# Shaping a minibinder for a Mesorhizobium DUF2513 protein

The target was a DUF2513 domain-containing protein from an unclassified Mesorhizobium.

Target sequence: MSRSNLEIQDQLRGALMAKLLEGGVIRQNLSSEDFEQPFEAEFHGMNSFDSLFMDMLIWLQQEGFIRHEGFHTGSNGEACVTLCSPTATAMKQLDEKVPGPGPVTVREIVTTSSGPSYESYGRLGAFFGGLIGGYQGSVG

Starting minibinder sequence: STEEEVVEVVLAGIGYARVAEIMKAAGKTHLTPGEWSFFGMQASKNSKKYKFSREQTKKLVEVIINAESVEQFNEELNKTVEELLQ

This is the structural model for those sequences.
């Protein structure tokens, strides 16, 4: 069963934020190649996933959740972001509950030692997707 | 040395912000921290992909040390990788 575009976006947003929040203030380089495998069934070429990866990181930056020192294209055509880290606004969310069953916090999803499932990343991505978008829709 | 410090980052495959710090300490400020860290990441990925030795990885690091721009780095990195694979 294939995922919808919105499910994919929630899962990617969550996976990115989990990776960055796990590092805390430590700046990280991220490559689309490191995130693409769970989505291979939905993307048959690097270019379409590379575009989504870039758009998601641009969105996270514009909404104030991450900082970075630039985007570059790697030697295989992959998208890269350099020296990326979460902002204070994103870090403040660590003790907030995410949508769904149970009292699961952002911190709990990020710090699970065995690695959370992509369902958990989807919940995390929906959480970050809802922080700003609801305000824009209501003032609309 | 500068080269040896960068080689260690590239072999470790983590902490690419340190490449920028090393290059700044060596007086190389013509590129941004993001650009220096990107070079470290690209060298590391190629070294791991092709299982290059330390000596071969040093040749990738020479491309970092001598970089003048992102475009020039990408061209020289690809050229150096191709030469190492011959």
């Amino acid at each position: 069963m294939s995922r919808s575009n919105l499910e994919i976006q929630d899962q990617l947003r969550g996976a990115l934020m989990a990776k960055l929040l796990e590092g805390g203030v430590i700046r990280q380089n991220l490559s689309s190649e490191d995130f693409e495998q769970p989505f291979e069934a939905e993307f048959h070429g690097m270019n379409s996933f590379d575009s989504l990866f870039m758009d998601m990181l641009i969105w996270l930056q514009q909404e104030g959740f991450i900082r970075h020192e630039g985007f570059h294209t790697g030697s295989n055509g992959e998208a890269c972001v350099t020296l990326c880290s979460p902002t204070a606004t994103a870090m403040k969310q660590l003790d907030e509950k995410v949508p769904g069953p149970g009292p699961v916090t952002v911190r709990e999803i990020v710090t699970t030692s065995s690695g959370p499932s992509y369902e958990s990343y989807g919940r995390l991505g929906a959480f970050f997707g809802g922080l700003i978008g609801g305000y824009q829709g209501s003032v609309g | 040395s500068t080269e040896e410090e960068v080689v260690e980052v590239v072999l470790a495959g983590i902490g690419y912000a340190r490449v920028a710090e090393i290059m700044k300490a060596a007086g190389k400020t013509h590129l941004t921290p993001g650009e220096w860290s990107f070079f470290g990441m690209q060298a590391s990925k190629n070294s791991k992909k092709y299982k290059f030795s330390r000596e071969q990885t040093k040749k990738l690091v020479e491309v970092i040390i001598n970089a003048e721009s992102v475009e020039q780095f990408n061209e020289e990195l690809n050229k150096t990788v191709e030469e190492l694979l011959q």

All structures and changes in binding described here were predicted by computer, and none was measured.

## The middle of helix 3

The first trial made the mutation Met41Trp in the starting design, which served as the template, the best design so far. The binder's methionine had rested against target residues Asn29 and Cys80. Computed binding went down. The tryptophan kept those partners and reached the target's Leu30 and Ser31, but binder residues Tyr16, Phe38 and Gln42 lost contacts, so fitting the large ring may have shifted its neighbours.

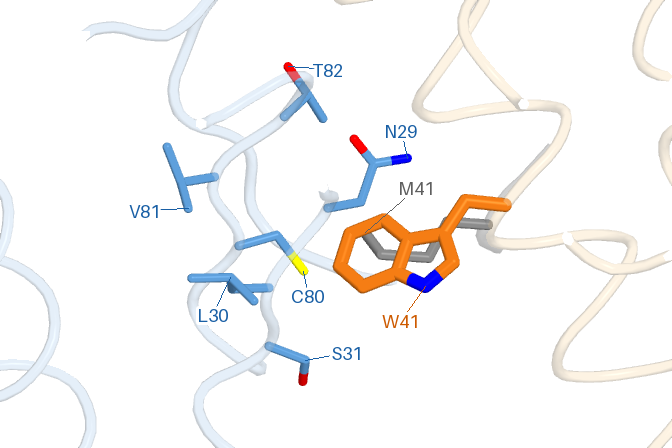
Met41Trp near target residues Asn29, Leu30, Ser31 and Cys80, with the old side chain in gray, the new one in orange and the target's residues in blue. Only one of the repeated predictions is pictured each time, with dashes for its possible hydrogen bonds; the description keeps to bonds found in a majority of the models.

Next came Glu35Tyr with Phe38Met. Glu35 had only grazed the target's His72, whereas Phe38 had covered a strand surface made of His72, Thr73, Gly74, Cys80 and Thr82. The variant was a far poorer predicted binder and could not be placed reliably on the target. Losing the broad phenyl ring might have mattered, but so might adding the bulky tyrosine.

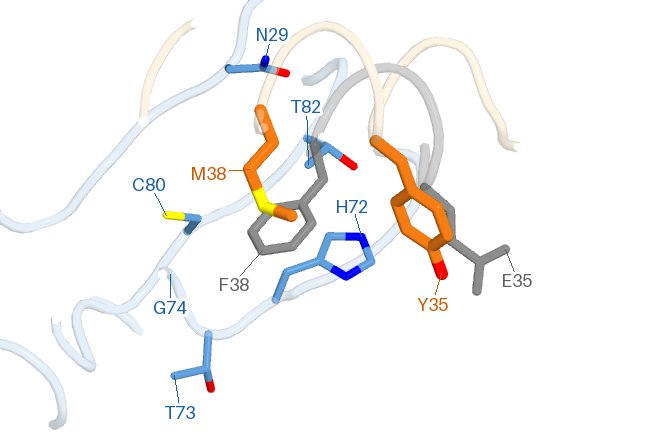
Phe38Met and Glu35Tyr, with target residues including His72, Cys80 and Thr82.

Gln42Ile replaced a glutamine that lay against the target's Gly74 and hydrogen bonded to the backbone of Ser75. The mutation was predicted to destabilize the complex severely, and no dependable binding arrangement emerged. Isoleucine is nonpolar and branches close to the backbone, which probably suited this polar loop badly.

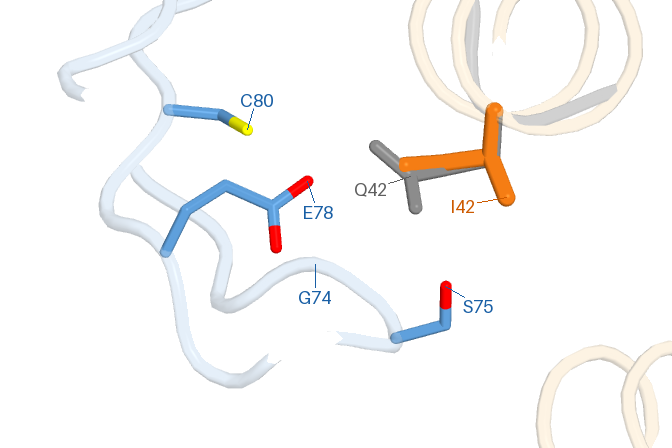
Gln42Ile laid onto the template's pose, beside target residues Gly74, Ser75, Glu78 and Cys80.

Phe38Ile exchanged the ring lying across the target's His72, Thr73, Gly74, Cys80 and Thr82 for a smaller aliphatic side chain. Computed binding fell steeply. The isoleucine touched the target's Asn29, Cys80 and Thr82 but let go of the stretch from His72 to Gly74. Its early branch may have put the bulk in a poor place for spanning this surface.

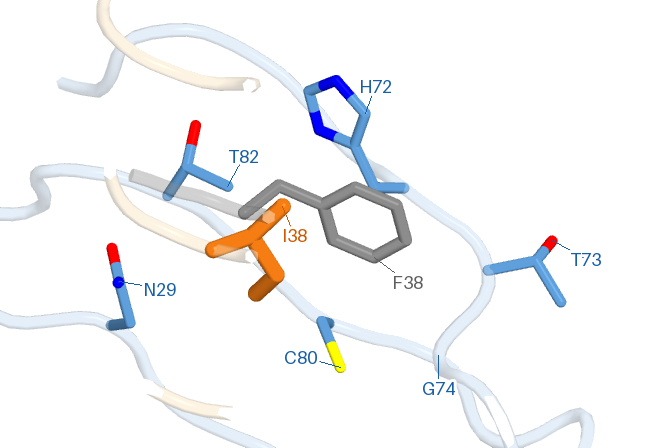
Phe38Ile among target residues Asn29, His72, Thr73, Gly74, Cys80 and Thr82.

The following trial combined Ala17Pro, in helix 2, with Glu35Arg. The alanine had brushed the target's Arg27 and Leu83, and the glutamate its His72. This was a much poorer predicted binder, with an uncertain position on the target. Proline lacks the backbone NH that a helix uses for hydrogen bonding and may have distorted helix 2, though the charge reversal could also have contributed.

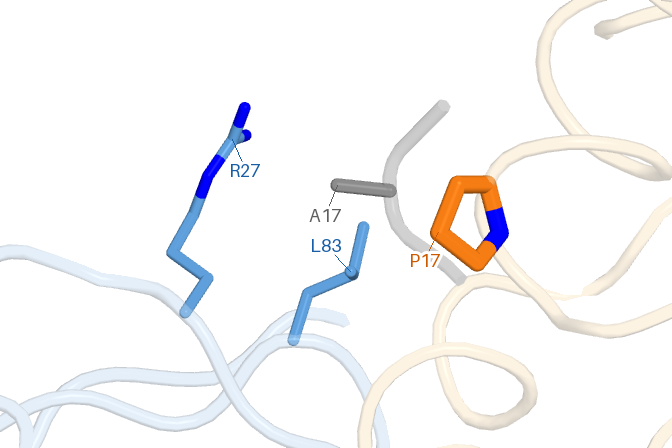
Ala17Pro superimposed on the template's pose, near target residues Arg27 and Leu83.

Gln42Asn shortened by one carbon the side chain that met the target's Gly74 and the Ser75 backbone. It was predicted to destabilize the complex. The asparagine still hydrogen bonded to Ser75, though no longer to its backbone, and the Gly74 packing disappeared, as did the salt bridge from binder Lys45 to target Glu78. Keeping an amide cost less than switching to isoleucine, suggesting that both polarity and reach counted here.

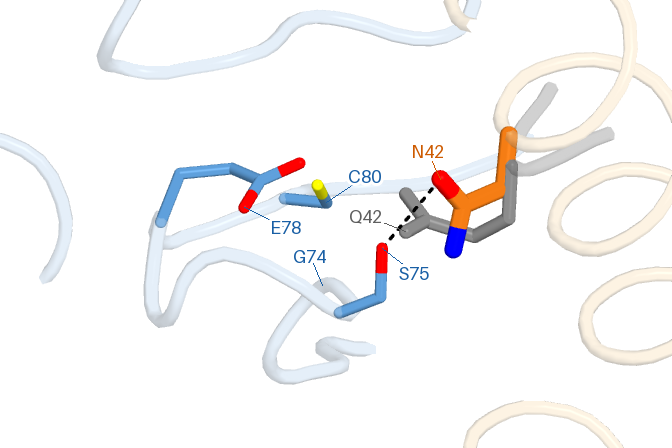
Gln42Asn beside target residues Gly74, Ser75, Glu78 and Cys80.

Phe38Leu put another aliphatic residue in place of the ring that covered the target's His72 to Gly74, Cys80 and Thr82. Computed binding went up, and this variant became the template. Leucine packed against His72, Cys80 and Thr82, while binder Glu35 settled against His72 and binder Asn74 bonded to the target's Thr73 backbone. Some contacts from the binder's Tyr16, Met41 and Gln42 were lost.

The isoleucine variant had shown similar changes around the site, so the telling difference may have been local. Leucine branches one carbon farther out, and it held the target's His72 together with Cys80 and Thr82, perhaps with less crowding than phenylalanine.

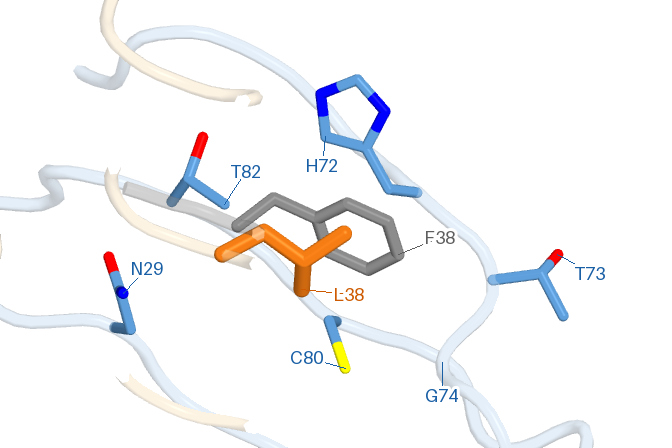
Phe38Leu among target residues Asn29, His72, Thr73, Gly74, Cys80 and Thr82.

On the Leu38 template, Met41Trp was paired with Asn46Lys. Met41 now packed only against the target's Asn29, and Asn46 scarcely reached its Ser75. The pair was predicted to stabilize the complex, and both mutations were carried into the template. Trp41 spread over target residues Asn29, Leu30, Ser31 and Cys80, and Lys46 hydrogen bonded to the target's Asn76. The binder's Gln42 regained its bond to the target's Ser75 backbone, and its Lys45 switched salt-bridge partners from Asp34 to Glu78.

Tryptophan had lowered computed binding in the first trial, so context mattered. The smaller residue at position 38 may have let the indole settle in, or the lysine may have supplied the gain.

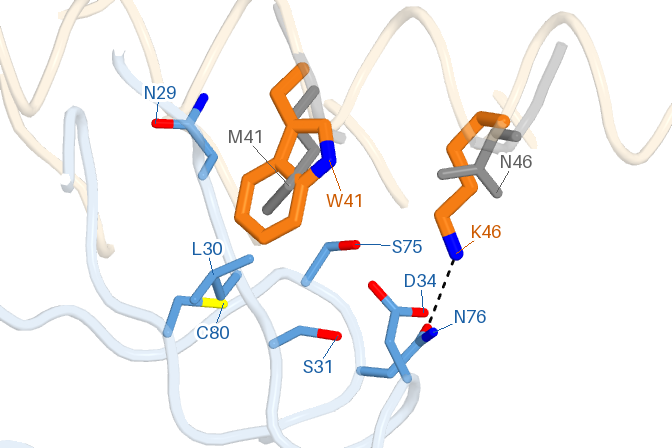
Met41Trp and Asn46Lys, with target residues including Asn29, Leu30, Ser31, Asn76 and Cys80.

## Helix 2 and the length of helix 3

Ala17Glu and Lys46Ser changed an alanine that now leaned on the target's Leu83 and the lysine bonded to its Asn76. Computed binding stayed about level, and the template was kept. Glu17 packed against the target's Arg27 as well as Leu83, while Ser46 made no lasting contact. Either the lysine's hydrogen bond was worth little, or the glutamate made up for its loss.

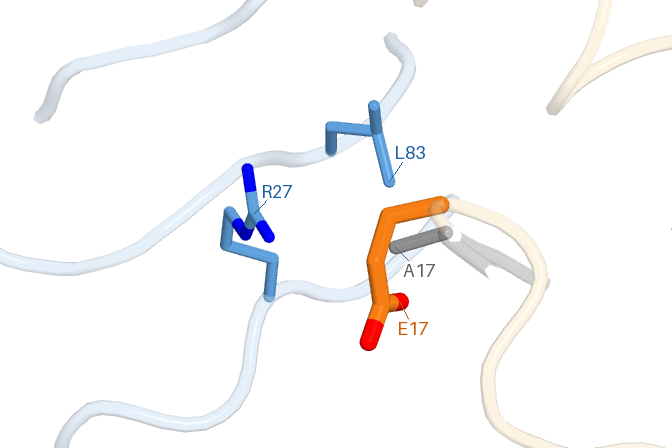
Ala17Glu next to target residues Arg27 and Leu83.

Gly34Ala added a methyl group where the binder passed lightly over the target's Glu69, His72, Thr82 and Leu83. The result was a far poorer predicted binder. The alanine made the same faint contacts, although binder Lys45 moved from the target's Glu78 to Glu33 and Asp34, and binder Asn74 lost its bond to the target's Ser75 backbone. The local contacts did not explain so large a drop. Possibly the helix needed the absence of a side chain here to sit as it did.

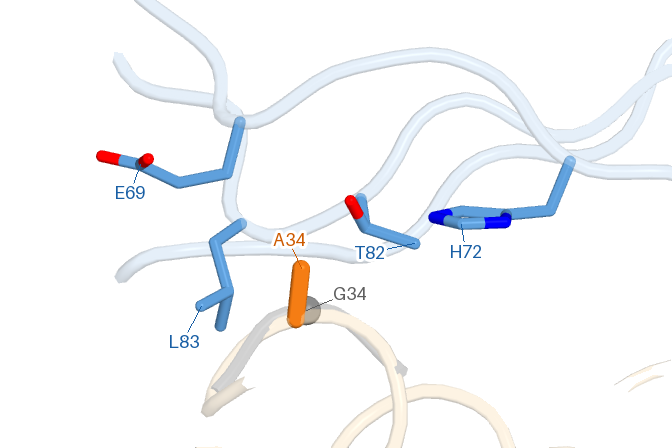
Gly34Ala facing target residues Glu69, His72, Thr82 and Leu83.

Leu38Ala trimmed the side chain that spanned the target's His72, Cys80 and Thr82. Computed binding dropped sharply. Alanine reached only His72, which also picked up contacts from the binder's Phe39 and Val70. A methyl group was probably too small to cover Cys80 and Thr82, in keeping with the idea that this position had to span the whole patch.

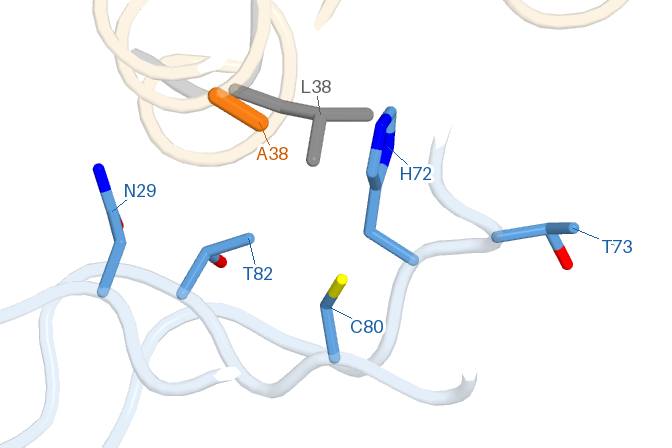
Leu38Ala with target residues Asn29, His72, Thr73, Cys80 and Thr82.

Ser37Asp and Gln42His were tried together. Ser37 had hydrogen bonded to the target's Asn29, through backbone and side chain, and rested on its Leu83, while Gln42 had bonded to the target's Ser75. The mutations were predicted to destabilize the complex greatly, leaving no trustworthy model of the interface. A charge in a close polar contact and a rigid ring in place of a flexible amide were both plausible causes.

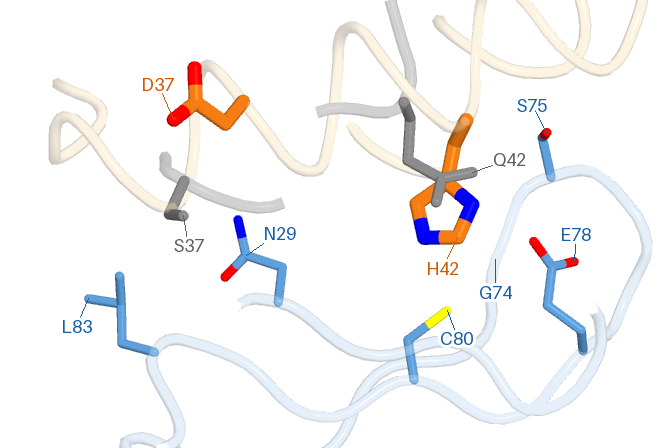
Gln42His and Ser37Asp, with target residues including Asn29, Gly74, Ser75 and Leu83.

Ser37Asn then changed only the serine that met the target's Asn29 and Leu83. It gave a poorer predicted binder. Asparagine still bonded to Asn29 and touched Leu83, but the backbone hydrogen bond was gone. The longer side chain may have held the helix a little away from the target strand.

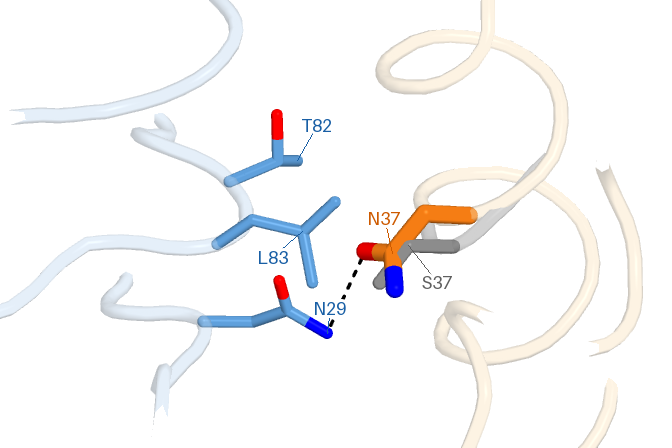
Ser37Asn near target residues Asn29, Thr82 and Leu83.

Ala17Pro and Glu35Pro replaced residues that lay against the target's Leu83 and His72, respectively. Computed binding went down a long way, and the binder's placement was unresolved. Prolines in helices 2 and 3 probably disturbed the backbone that presents the binding side chains, though neither mutation was tested alone.

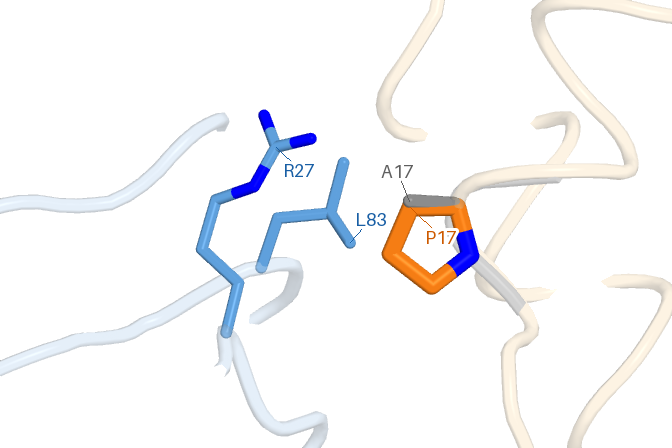
Ala17Pro overlaid on the template's pose, with target residues Arg27 and Leu83.

Tyr16Phe removed the hydroxyl from a helix 2 residue that, in this template, only skimmed the target's Asn29. The variant was neither a better nor a poorer predicted binder and was not adopted. Phenylalanine made the same glancing contact, suggesting that the hydroxyl had added little.

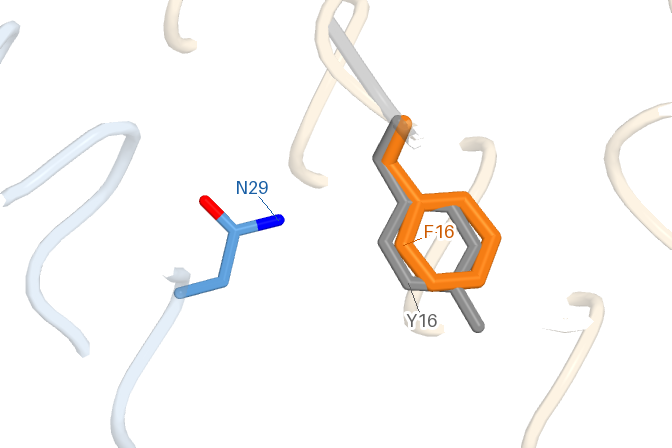
Tyr16Phe beside target residue Asn29.

Pro33Ala altered a residue near the start of helix 3 that was in marginal contact with the target's Leu83. Computed binding was essentially unchanged, so the template kept its proline. The alanine stayed just as peripheral. Binder Ser37 lost its backbone hydrogen bond to the target's Asn29, which suggests that losing this bond was not the whole explanation for Ser37Asn.

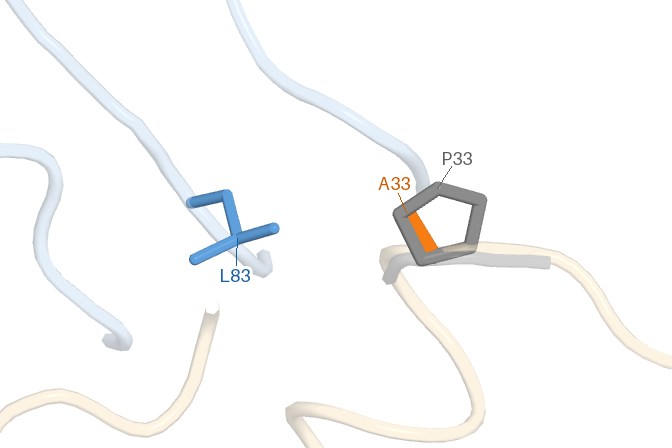
Pro33Ala beside target residue Leu83.

## Helix 5 and the target's Ser75 loop

In helix 5, Asn74Phe was combined with Val81Ile. The binder's Asn74 had hydrogen bonded to the target backbone at Thr73, Gly74 and Ser75 and packed against Ser75, while its Val81 had no regular partner on the target. The pair was predicted to destabilize the complex. Phe74 lay against Gly74 and Ser75 without those bonds, and binder residues Glu35, Leu38 and Asn78 also lost contacts. A phenyl ring cannot satisfy exposed backbone groups as an amide can, a likely cause, although an effect of Ile81 could not be excluded.

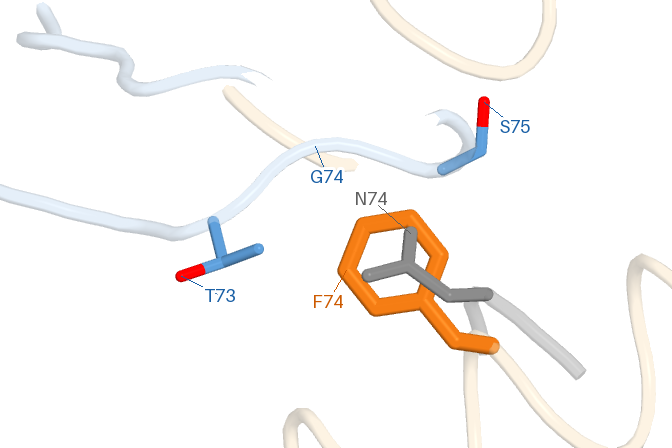
Asn74Phe alongside target residues Thr73, Gly74 and Ser75.

Val70Leu with Asn74His changed the same backbone-binding asparagine and a valine at the fringe of the target's His72 and Thr73. Computed binding fell heavily. Leu70 packed against the target's His72, and the binder's new His74 touched Gly74 and Ser75 but bonded only to the Thr73 backbone. Histidine may have matched this backbone less well than asparagine, or the larger leucine may have crowded His72. The trial could not separate the two.

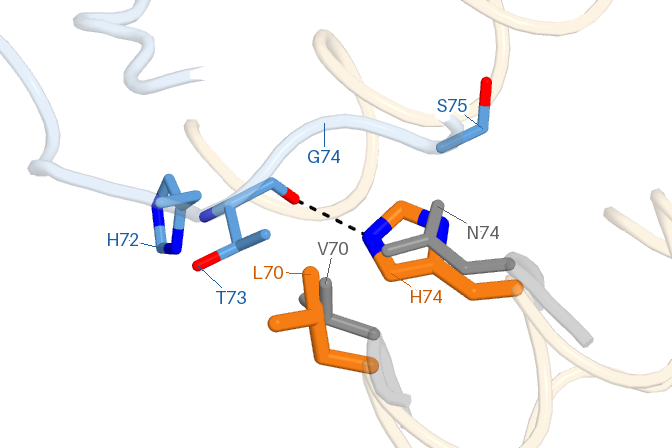
Asn74His and Val70Leu with target residues His72, Thr73, Gly74 and Ser75.

## The whole interface

The best design carried Phe38Leu, Met41Trp and Asn46Lys. It was a far better predicted binder than the starting design, and its interface was modelled with confidence.

Final sequence: STEEEVVEVVLAGIGYARVAEIMKAAGKTHLTPGEWSLFGWQASKKSKKYKFSREQTKKLVEVIINAESVEQFNEELNKTVEELLQ

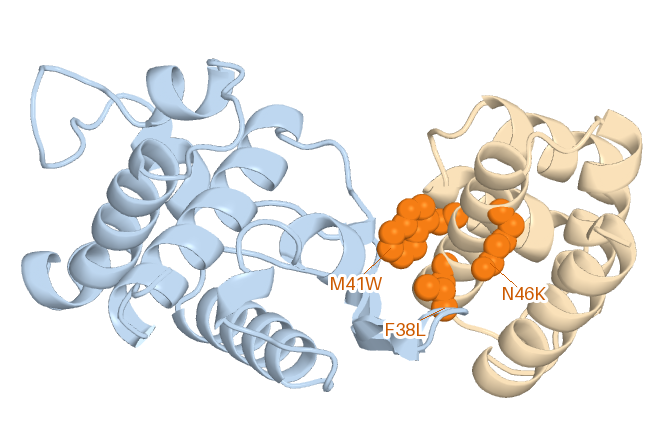
The final complex, with the target in pale blue, the binder in pale orange and the side chains that differ from the start as orange spheres.

The predictions favored a binder that laid well-fitted hydrophobic side chains from helix 3 across the target's strands. At position 38, leucine spanning the target's His72, Cys80 and Thr82 did better than phenylalanine, while isoleucine and alanine did far worse. At position 41, tryptophan covered the target's Asn29 to Ser31 and Cys80, but it was favored only in the company of Leu38 and Lys46. Nearby, the preference was for small residues: glycine at position 34, and serine at position 37 against the target's Asn29.

Around the target's Thr73 to Ser75, the predictions favored amides able to reach the backbone, supplied by the binder's Gln42 and Asn74, with Asn78 joining in. Binder Lys45 paired with the target's Glu78 but, like Asn78, was never varied. Positions 16 and 33 tolerated the mutations tried, as did 17 and 46 when changed together to glutamate and serine.

The changes to avoid, by these predictions, were added bulk at position 34 or 37, a very small or early-branching side chain at 38, and a shorter or nonpolar one at 42. On the weaker evidence of paired mutations, they also disfavored prolines at 17 and 35 and rings in place of the binder's Asn74.